Designing a minibinder against the chaperone HybE

The target is the [NiFe]-hydrogenase assembly chaperone HybE from Thiotrichaceae, or possibly one domain of it.

Target sequence: MPNEPRVALLVDYFQRIAETQMRDVPILNPQLHVQAIDFQPLADQTWLGVLLTPWFMNLIWLTQVQEAFQLGESRDLQLDSGTYSLQLNYADGIGSFYSASLFSPVLQFTDQATAVLVGEQVLQQLLTPSHNSAAQTSAAKSAKLSRRDFLRGQFS

Starting minibinder, the first template: DREELRRRFEELLRRYEKLFRRFKRSLQRFIRAARRGDPDGAREFFRAIKEHQPLNDEFQRAFNEYIQYYARRRRRR

Modelled complex:
């Protein structure tokens, strides 16, 4: 399957929020629009990508099994760069999915192309094994210290 | 209401102004490196994302509370 149908549904869902609940919110970035970035299948037939809106950029993980939504529940995603804890979310008409915040707000991006470039590069880094200095190697050996804190510890 | 949301976001930006400026500088360096095809900016950018996370989490909570408030108003109609 070249595309995951839930991706388009997520874009439509957040576009509706942008046009309704979030319309006229002064800290939205008017240079941006809702866009799915680089959604791709993982080896386990789940999908990972980045969702950009005028008020956030989030990592989105779409699993094969729809789960009952429970507030505060999370699941670990293992990638080549480390293990990341993502929070369970729900969108009407789509079902459950997992997400982690990368940026909020997104006022620092001057245009759509720049925001898309950043999202693409973040995803590429998450899918690439760490090859860097002893400091990063130490953080990788202590996955709970560096990578878990990046995604999970700041969110709760 | 919308004015309260705006005041909350302005307060968050004020509290974290130094971190936000540092993050913007790191982001701009990353963008320039990426446009040149230079991979060396990625490590510094990931560090900047981690340092920005507390501000990011507070903003996400504020956005979600705002969206939930308006969703409840819609349902009551």
């Amino acid at each position: 399957m070249p595309n995951e149908p839930r991706v388009a549904l997520l874009v439509d869902y957040f576009q509706r929020i942008a046009e309704t609940q979030m319309r006229d919110v002064p800290i939205l970035n008017p240079q941006l629009h809702v866009q799915a970035i680089d959604f791709q299948p993982l080896a386990d037939q789940t999908w990972l990508g980045v969702l950009l809106t005028p008020w956030f950029m989030n990592l989105i993980w779409l699993t094969q099994v729809q789960e009952a939504f429970q507030l505060g529940e999370s699941r670990d995603l293992q990638l080549d760069s480390g293990t990341y804890s993502l929070q369970l979310n729900y969108a009407d008409g789509i079902g459950s999915f997992y997400s982690a915040s990368l940026f909020s707000p997104v006022l620092q991006f001057t245009d759509q192309a720049t925001a898309v470039l950043v999202g693409e590069q973040v995803l590429q880094q998450l899918l690439t094994p760490s090859h860097n200095s002893a400091a990063q190697t130490s953080a990788a050996k202590s996955a709970k210290l560096s990578r878990r804190d990046f995604l999970r510890g700041q969110f709760s | 209401d919308r004015e309260e949301l705006r005041r909350r976001f302005e307060e968050l930006l004020r509290r974290y102004e130094k971190l936000f400026r540092r993050f913007k500088r790191s982001l701009q360096r990353f963008i320039r490196a990426a446009r040149r095809g230079d991979p060396d900016g990625a490590r510094e950018f990931f560090r900047a994302i981690k340092e920005h996370q507390p501000l990011n989490d507070e903003f996400q909570r504020a956005f979600n509370e705002y969206i939930q408030y308006y969703a409840r108003r819609r349902r009551r109609r």

All structures and binding changes described here are computed predictions, not experimental observations.

What happens if the binder's second helix takes A42R and N56D together? Predicted binding is reduced, and the template stays. In the template, Ala42 rests against the target's Gln125, while Asn56 lies on the target's Phe103 and hydrogen-bonds to its Ser104 backbone. The variant puts charges at both sites and cannot be placed reliably, so neither substitution can be singled out.

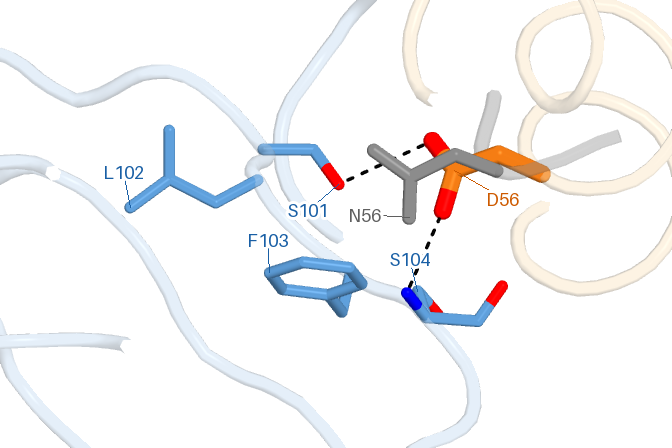
N56D beside the target's Ser101, Leu102, Phe103 and Ser104, with the old side chain gray, the new one orange and target residues blue. The close-ups each come from a single predicted structure, whose polar contacts are dashed; some don't hold up in repeat predictions, and the text doesn't count them.

How does F63K fare, farther along the same helix? The modelled interface deteriorates, so we keep the template. Phe63 sits among the target's Met22, Ile27, Trp55 and Pro105. No dependable arrangement emerges with lysine, but a charged, flexible chain is presumably a poor replacement for a ring in such greasy surroundings.

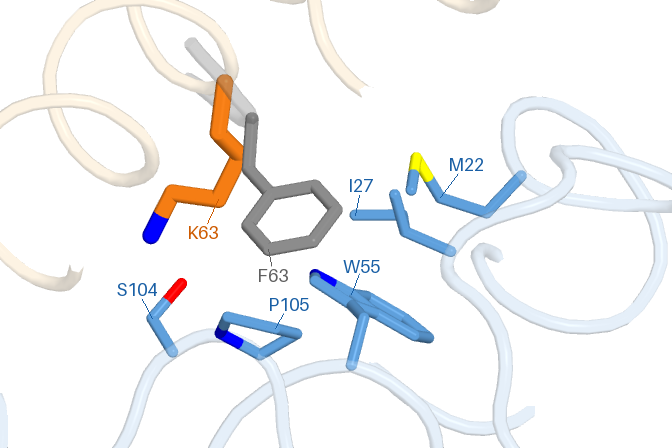
F63K with the target's Met22, Ile27, Trp55 and Pro105.

What about two hydrophobic substitutions, R2I in the first helix and Q53L in the second? Predicted binding is essentially unchanged, and neither is kept. Ile2 gives up arginine's hydrogen bond to the target's Arg23 backbone. Leu53 leaves the target's Gln154 and only grazes its Ser101. Meanwhile the binder's Tyr16 gains contact with the target's Pro105, which may offset the losses.

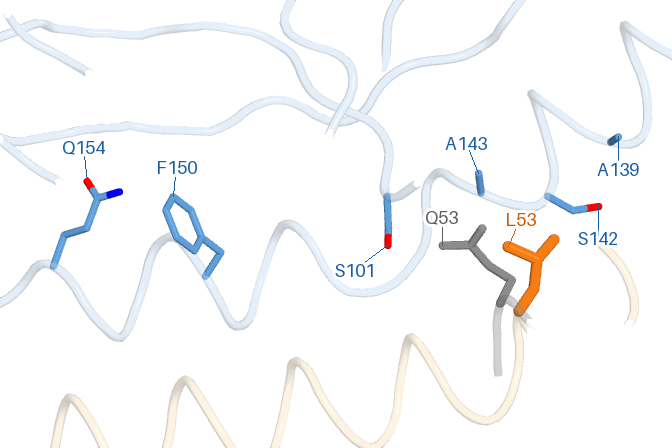
Q53L near the target's Ser101, Phe150 and Gln154.

Suppose we trade a ring for a branched chain in the first helix, F9I, and do the reverse in the second, I49F? Computed binding holds about level, and the template stands. Ile9 meets the target's Ile27 just as phenylalanine does. Phe49 keeps the target's Phe103 and exchanges its Phe150 for Leu102. Both sites seem to accept more than one hydrophobic shape.

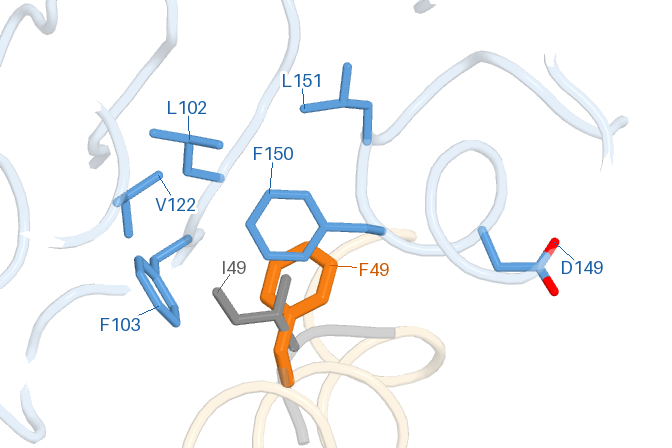
I49F among the target's Leu102, Phe103, Val122 and Phe150.

Where do Q53V and F59Y, both in the second helix, take us? Computed binding goes down sharply, and the variant is dropped. The template's Gln53 touches the target's Gln154, and its Phe59 nestles against the target's Ile27, Ser104 and Pro105. A hydroxyl might crowd that site, and valine favors helices poorly, but without a trustworthy model of the complex either remains a guess.

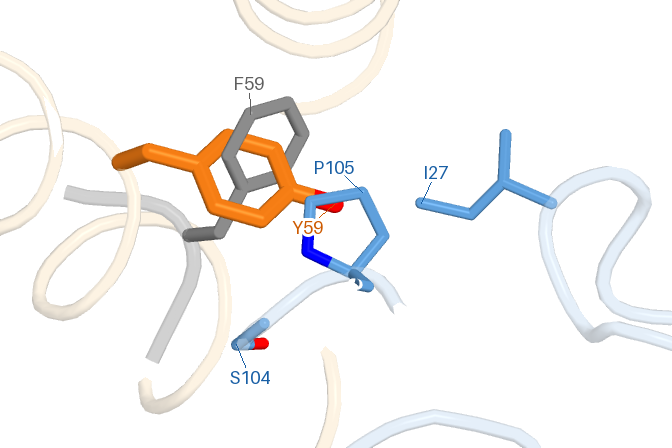
F59Y beside the target's Ile27, Ser104 and Pro105, with the variant overlaid on the template's pose.

And if the first helix takes L27D while the second takes I49V? Predicted binding is about the same, so the template remains. Leu27 covers the target's Gln108, Phe109 and Val118, whereas aspartate merely brushes Gln108. Val49 retains the target's Phe103 and Phe150. The binder shifts, losing some first-helix packing, while its Phe45 reaches the target's Phe150 and its Gln60 hydrogen-bonds to the target's Ser104, perhaps in compensation.

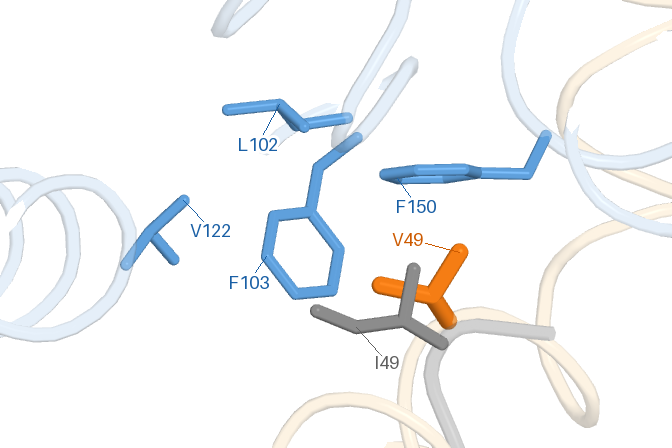
I49V with the target's Leu102, Phe103, Val122 and Phe150.

What does N56D do when paired with F63Y in the second helix? The modelled interface neither improves nor deteriorates, and we keep the template. Asp56 comes off the target's Phe103 but hydrogen-bonds to its Ser101 and Ser104. As the binder shifts, Tyr63 holds the target's Met22 and Trp55 and releases its Ile27 and Pro105. A ring apparently serves here where lysine does not. Aspartate's acceptance also casts some suspicion on its earlier partner, A42R.

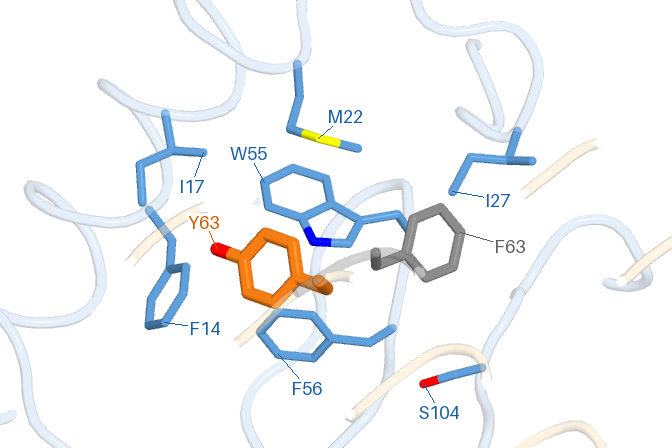
F63Y with the target's Met22, Ile27, Trp55 and Phe56.

Does R6L, near the start of the first helix, make a difference? Predicted binding is practically unchanged, and the substitution is not adopted. Arg6 leans on the target's Pro26, while leucine finds no lasting partner. That peripheral contact probably contributes little.

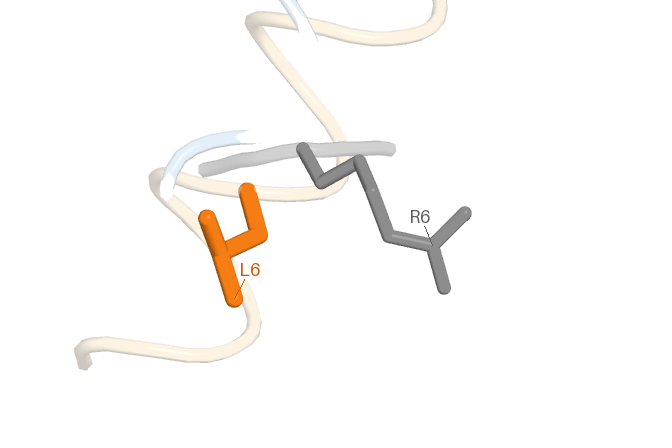
R6L, with the old binder overlaid on the new pose and no target residue close enough to draw.

What follows from A34P, late in the first helix, together with F46Y in the second? The pair is predicted to weaken binding and is set aside. Ala34 fits against the target's Leu117 and Gln121, while Phe46 only skims its Gln125 and Phe150. Proline cannot donate a helical backbone hydrogen bond, making it a plausible culprit, but the variant's placement is uncertain and tyrosine may contribute.

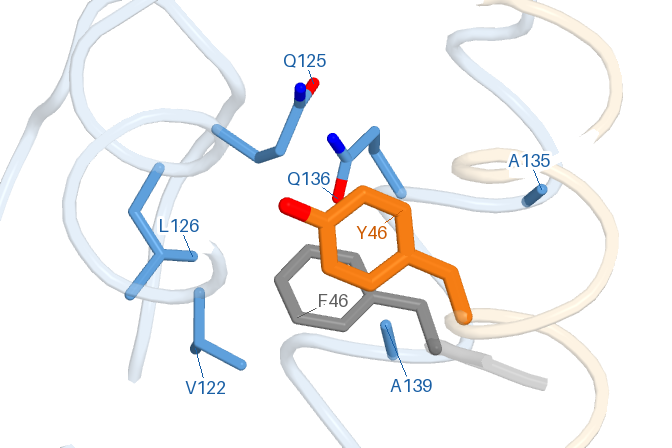
F46Y near the target's Val122, Gln125 and Leu126.

How about R35H at the end of the first helix, with Q53D in the second? Computed binding goes down, leaving the template in place. Arg35 hydrogen-bonds to the target's Thr114, and Gln53 reaches the target's Gln154. Both replacements are shorter and might fall short of those partners, though the model offers no reliable geometry to check.

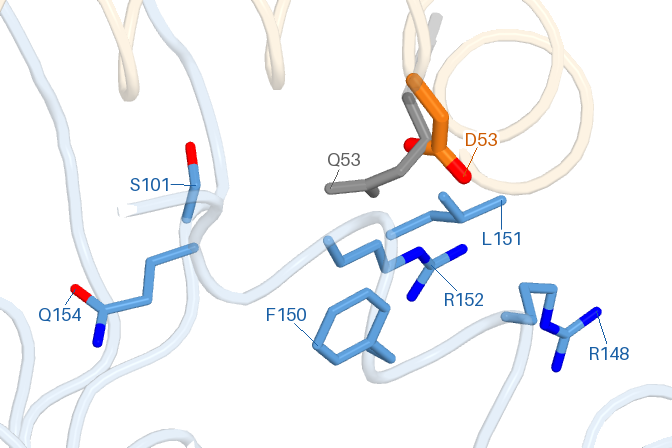
Q53D near the target's Ser101, Arg148, Phe150 and Gln154.

Next, what do R2K and L27R do in the first helix? The modelled interface deteriorates, and neither carries forward. Arg2's bond to the target's Arg23 backbone already looks dispensable, so suspicion falls on replacing Leu27, beside the target's Gln108, Phe109 and Val118. Since aspartate is tolerated there, bulk may matter more than charge alone. This is tentative, as the variant has no well-defined placement.

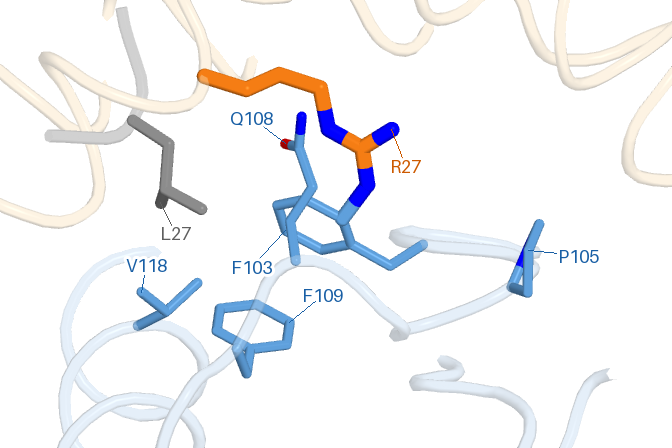
L27R with the target's Gln108, Phe109 and Val118.

What comes of K50E and Q60M in the second helix? Predicted binding is improved, and this variant becomes the template. Lys50 hardly reaches the target's Leu145, whereas Glu50 lies against its Phe150. Met60 surrenders glutamine's hydrogen bonds to the target's Asn58 and Ser101, and packs against its Phe56 and Ser104. The binder's Tyr16, Phe46 and Phe59 gain contacts, while its Leu27 and Phe63 lose some. Better nonpolar packing may explain the gain, but the credit belongs to the pair.

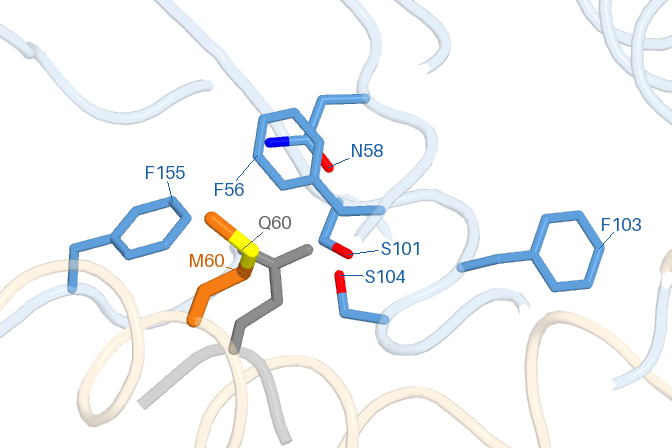
Q60M with the target's Phe56, Asn58, Ser101 and Ser104.

What does D40W do in the loop between the binder's helices? Computed binding barely moves, so the template is retained. Neither aspartate nor tryptophan holds a steady contact with the target, although the binder's Phe46 picks up the target's Leu145. A large ring seems to add little without a surface to rest on.

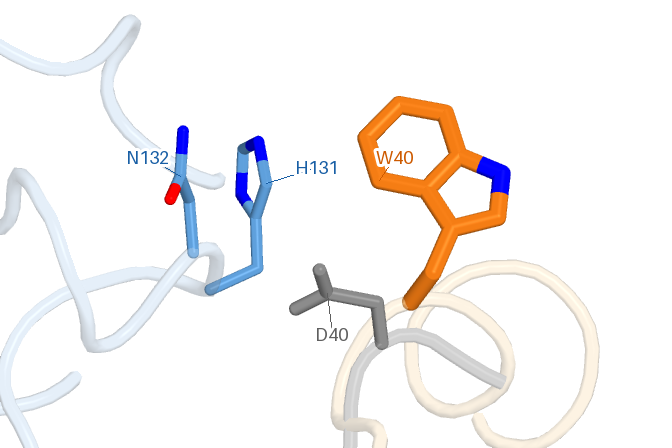
D40W near the target's His131 and Asn132.

What is the effect of a single added hydroxyl, F23Y, in the first helix? The modelled interface improves greatly, giving us a new template. The ring still lies on the target's Phe103 and now also hydrogen-bonds to its Gln108. The binder's His52 gains the target's Phe103, while its Leu27 loses the target's Phe109. This substitution stands alone, so it earns the credit, probably by adding a polar anchor while preserving the ring.

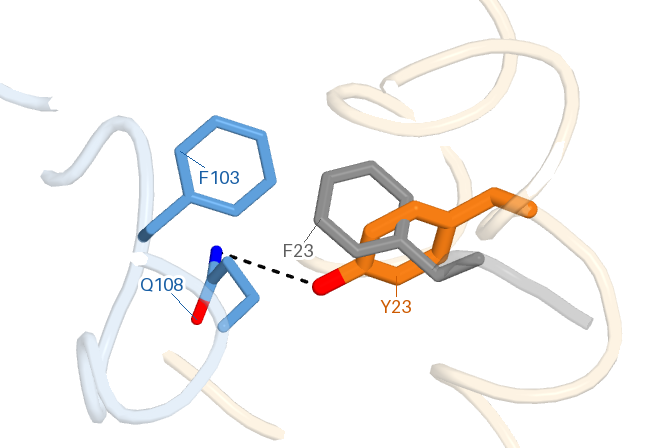
F23Y with the target's Phe103 and Gln108.

How do L13E and Y16W fare in that same helix? They are predicted to strengthen binding, and both enter the template. Glu13 touches the target's Ile27 as leucine does, presumably through its carbon stem. Trp16 keeps tyrosine's packing against the target's Pro105, Leu107 and Gln108 but loses the hydrogen bonds to Gln108. The binder's Ile49 also gains the target's Val122. The broader ring may cover its patch better, though the contacts neither clearly explain the gain nor separate the substitutions.

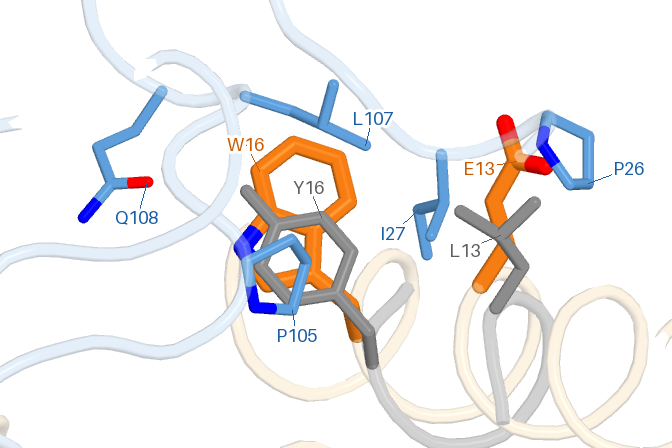
Y16W and L13E with the target's Pro26, Ile27, Pro105, Leu107 and Gln108.

What about Y70R, toward the end of the second helix? Predicted binding is greatly reduced, and the template stays. Tyr70 only lightly touches the target's Gln21 and Asp24, yet with arginine the model cannot settle on a convincing complex. Such faint contacts do not explain so large a loss.

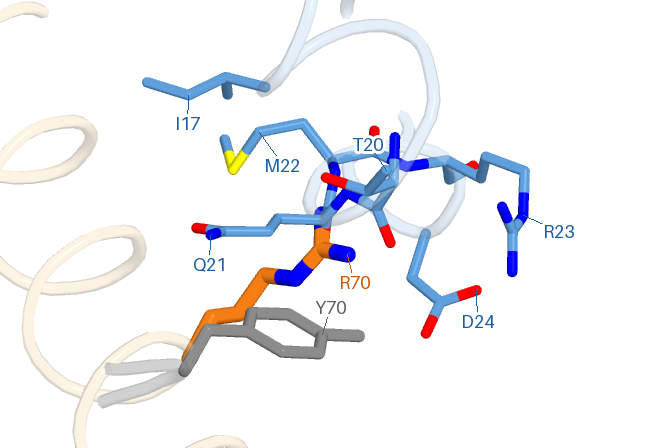
Y70R near the target's Gln21, Met22 and Asp24, with the variant overlaid on the template's pose.

And arginine in the middle of that helix, Q53R? Computed binding goes down steeply, so glutamine stays. In this template, Gln53 hydrogen-bonds to the target's Ser101 backbone and packs against its Phe150 and Leu151. Arginine holds none of these, and the binder's Phe30, Ile49 and His52 lose contacts too. A long, charged chain seems to disturb the surrounding fit, whereas neutral leucine passes in an earlier template.

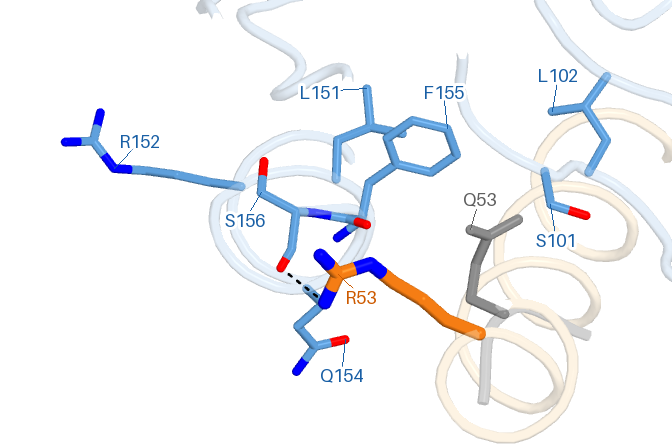
Q53R near the target's Ser101, Leu151, Arg152 and Gln154.

What if the first helix takes L27F and the second F46M? The pair is predicted to weaken binding and is not kept. Phe27 adds the target's Phe109 to leucine's contact with Gln108, but Met46 abandons the target's Val122, Gln125 and Leu126 for Phe150. The binder's Tyr23 loses its hydrogen bond, and its Phe30 and Ile31 lose packing. Crowding at position 27 or the missing ring at 46 could be responsible.

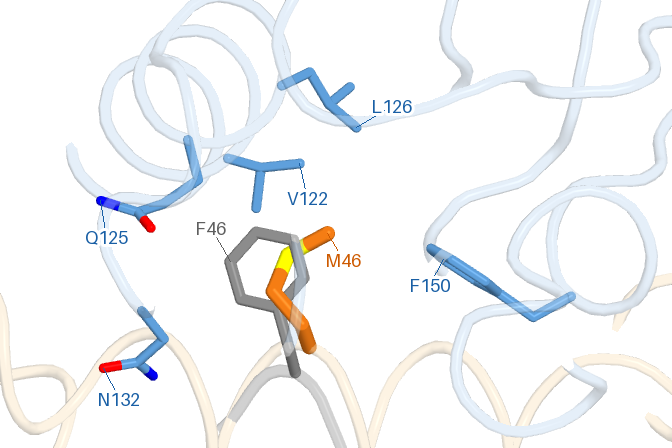
F46M with the target's Val122, Gln125, Leu126 and Phe150.

The best design overall therefore carries L13E, Y16W, F23Y, K50E and Q60M. Its predicted binding is far better than the starting design's, and its interface is modelled with confidence.

Final sequence: DREELRRRFEELERRWEKLFRRYKRSLQRFIRAARRGDPDGAREFFRAIEEHQPLNDEFMRAFNEYIQYYARRRRRR

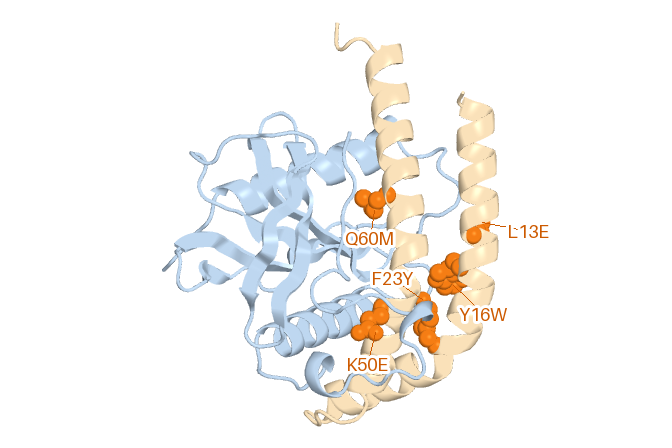
The whole final complex, with the target pale blue, the binder pale orange and side chains that differ from the start as orange spheres.

So what does this target want? The predictions favor broad hydrophobic coverage with well-placed polar anchors. On the binder, Phe30, Ile31, Ala34, Phe45, Phe46 and a hydrophobic residue at 49 cover the target's helix from Thr114 to Leu126 and its Phe103. Phe59, Met60 and a ring at 63 meet the target's patch around Trp55 and Phe56, while Trp16 covers its Pro105 and Leu107. Glu13 and Glu50 accompany modelled gains, though neither is tested alone. The best-supported anchor is the binder's Tyr23, bonded to the target's Gln108. Gln53 and Asn56 add bonds to the target's backbone around Ser101, and Arg35 to its Thr114.

The predictions disfavor lysine at binder position 63 and arginine at 53 or 70. With less certainty, because these come in pairs, they also disfavor bulky residues at 27, proline at 34, arginine at 42, replacing Phe46 and tyrosine at 59. The hydrophobic substitutions tried at peripheral positions 2, 6 and 40 bring no predicted benefit.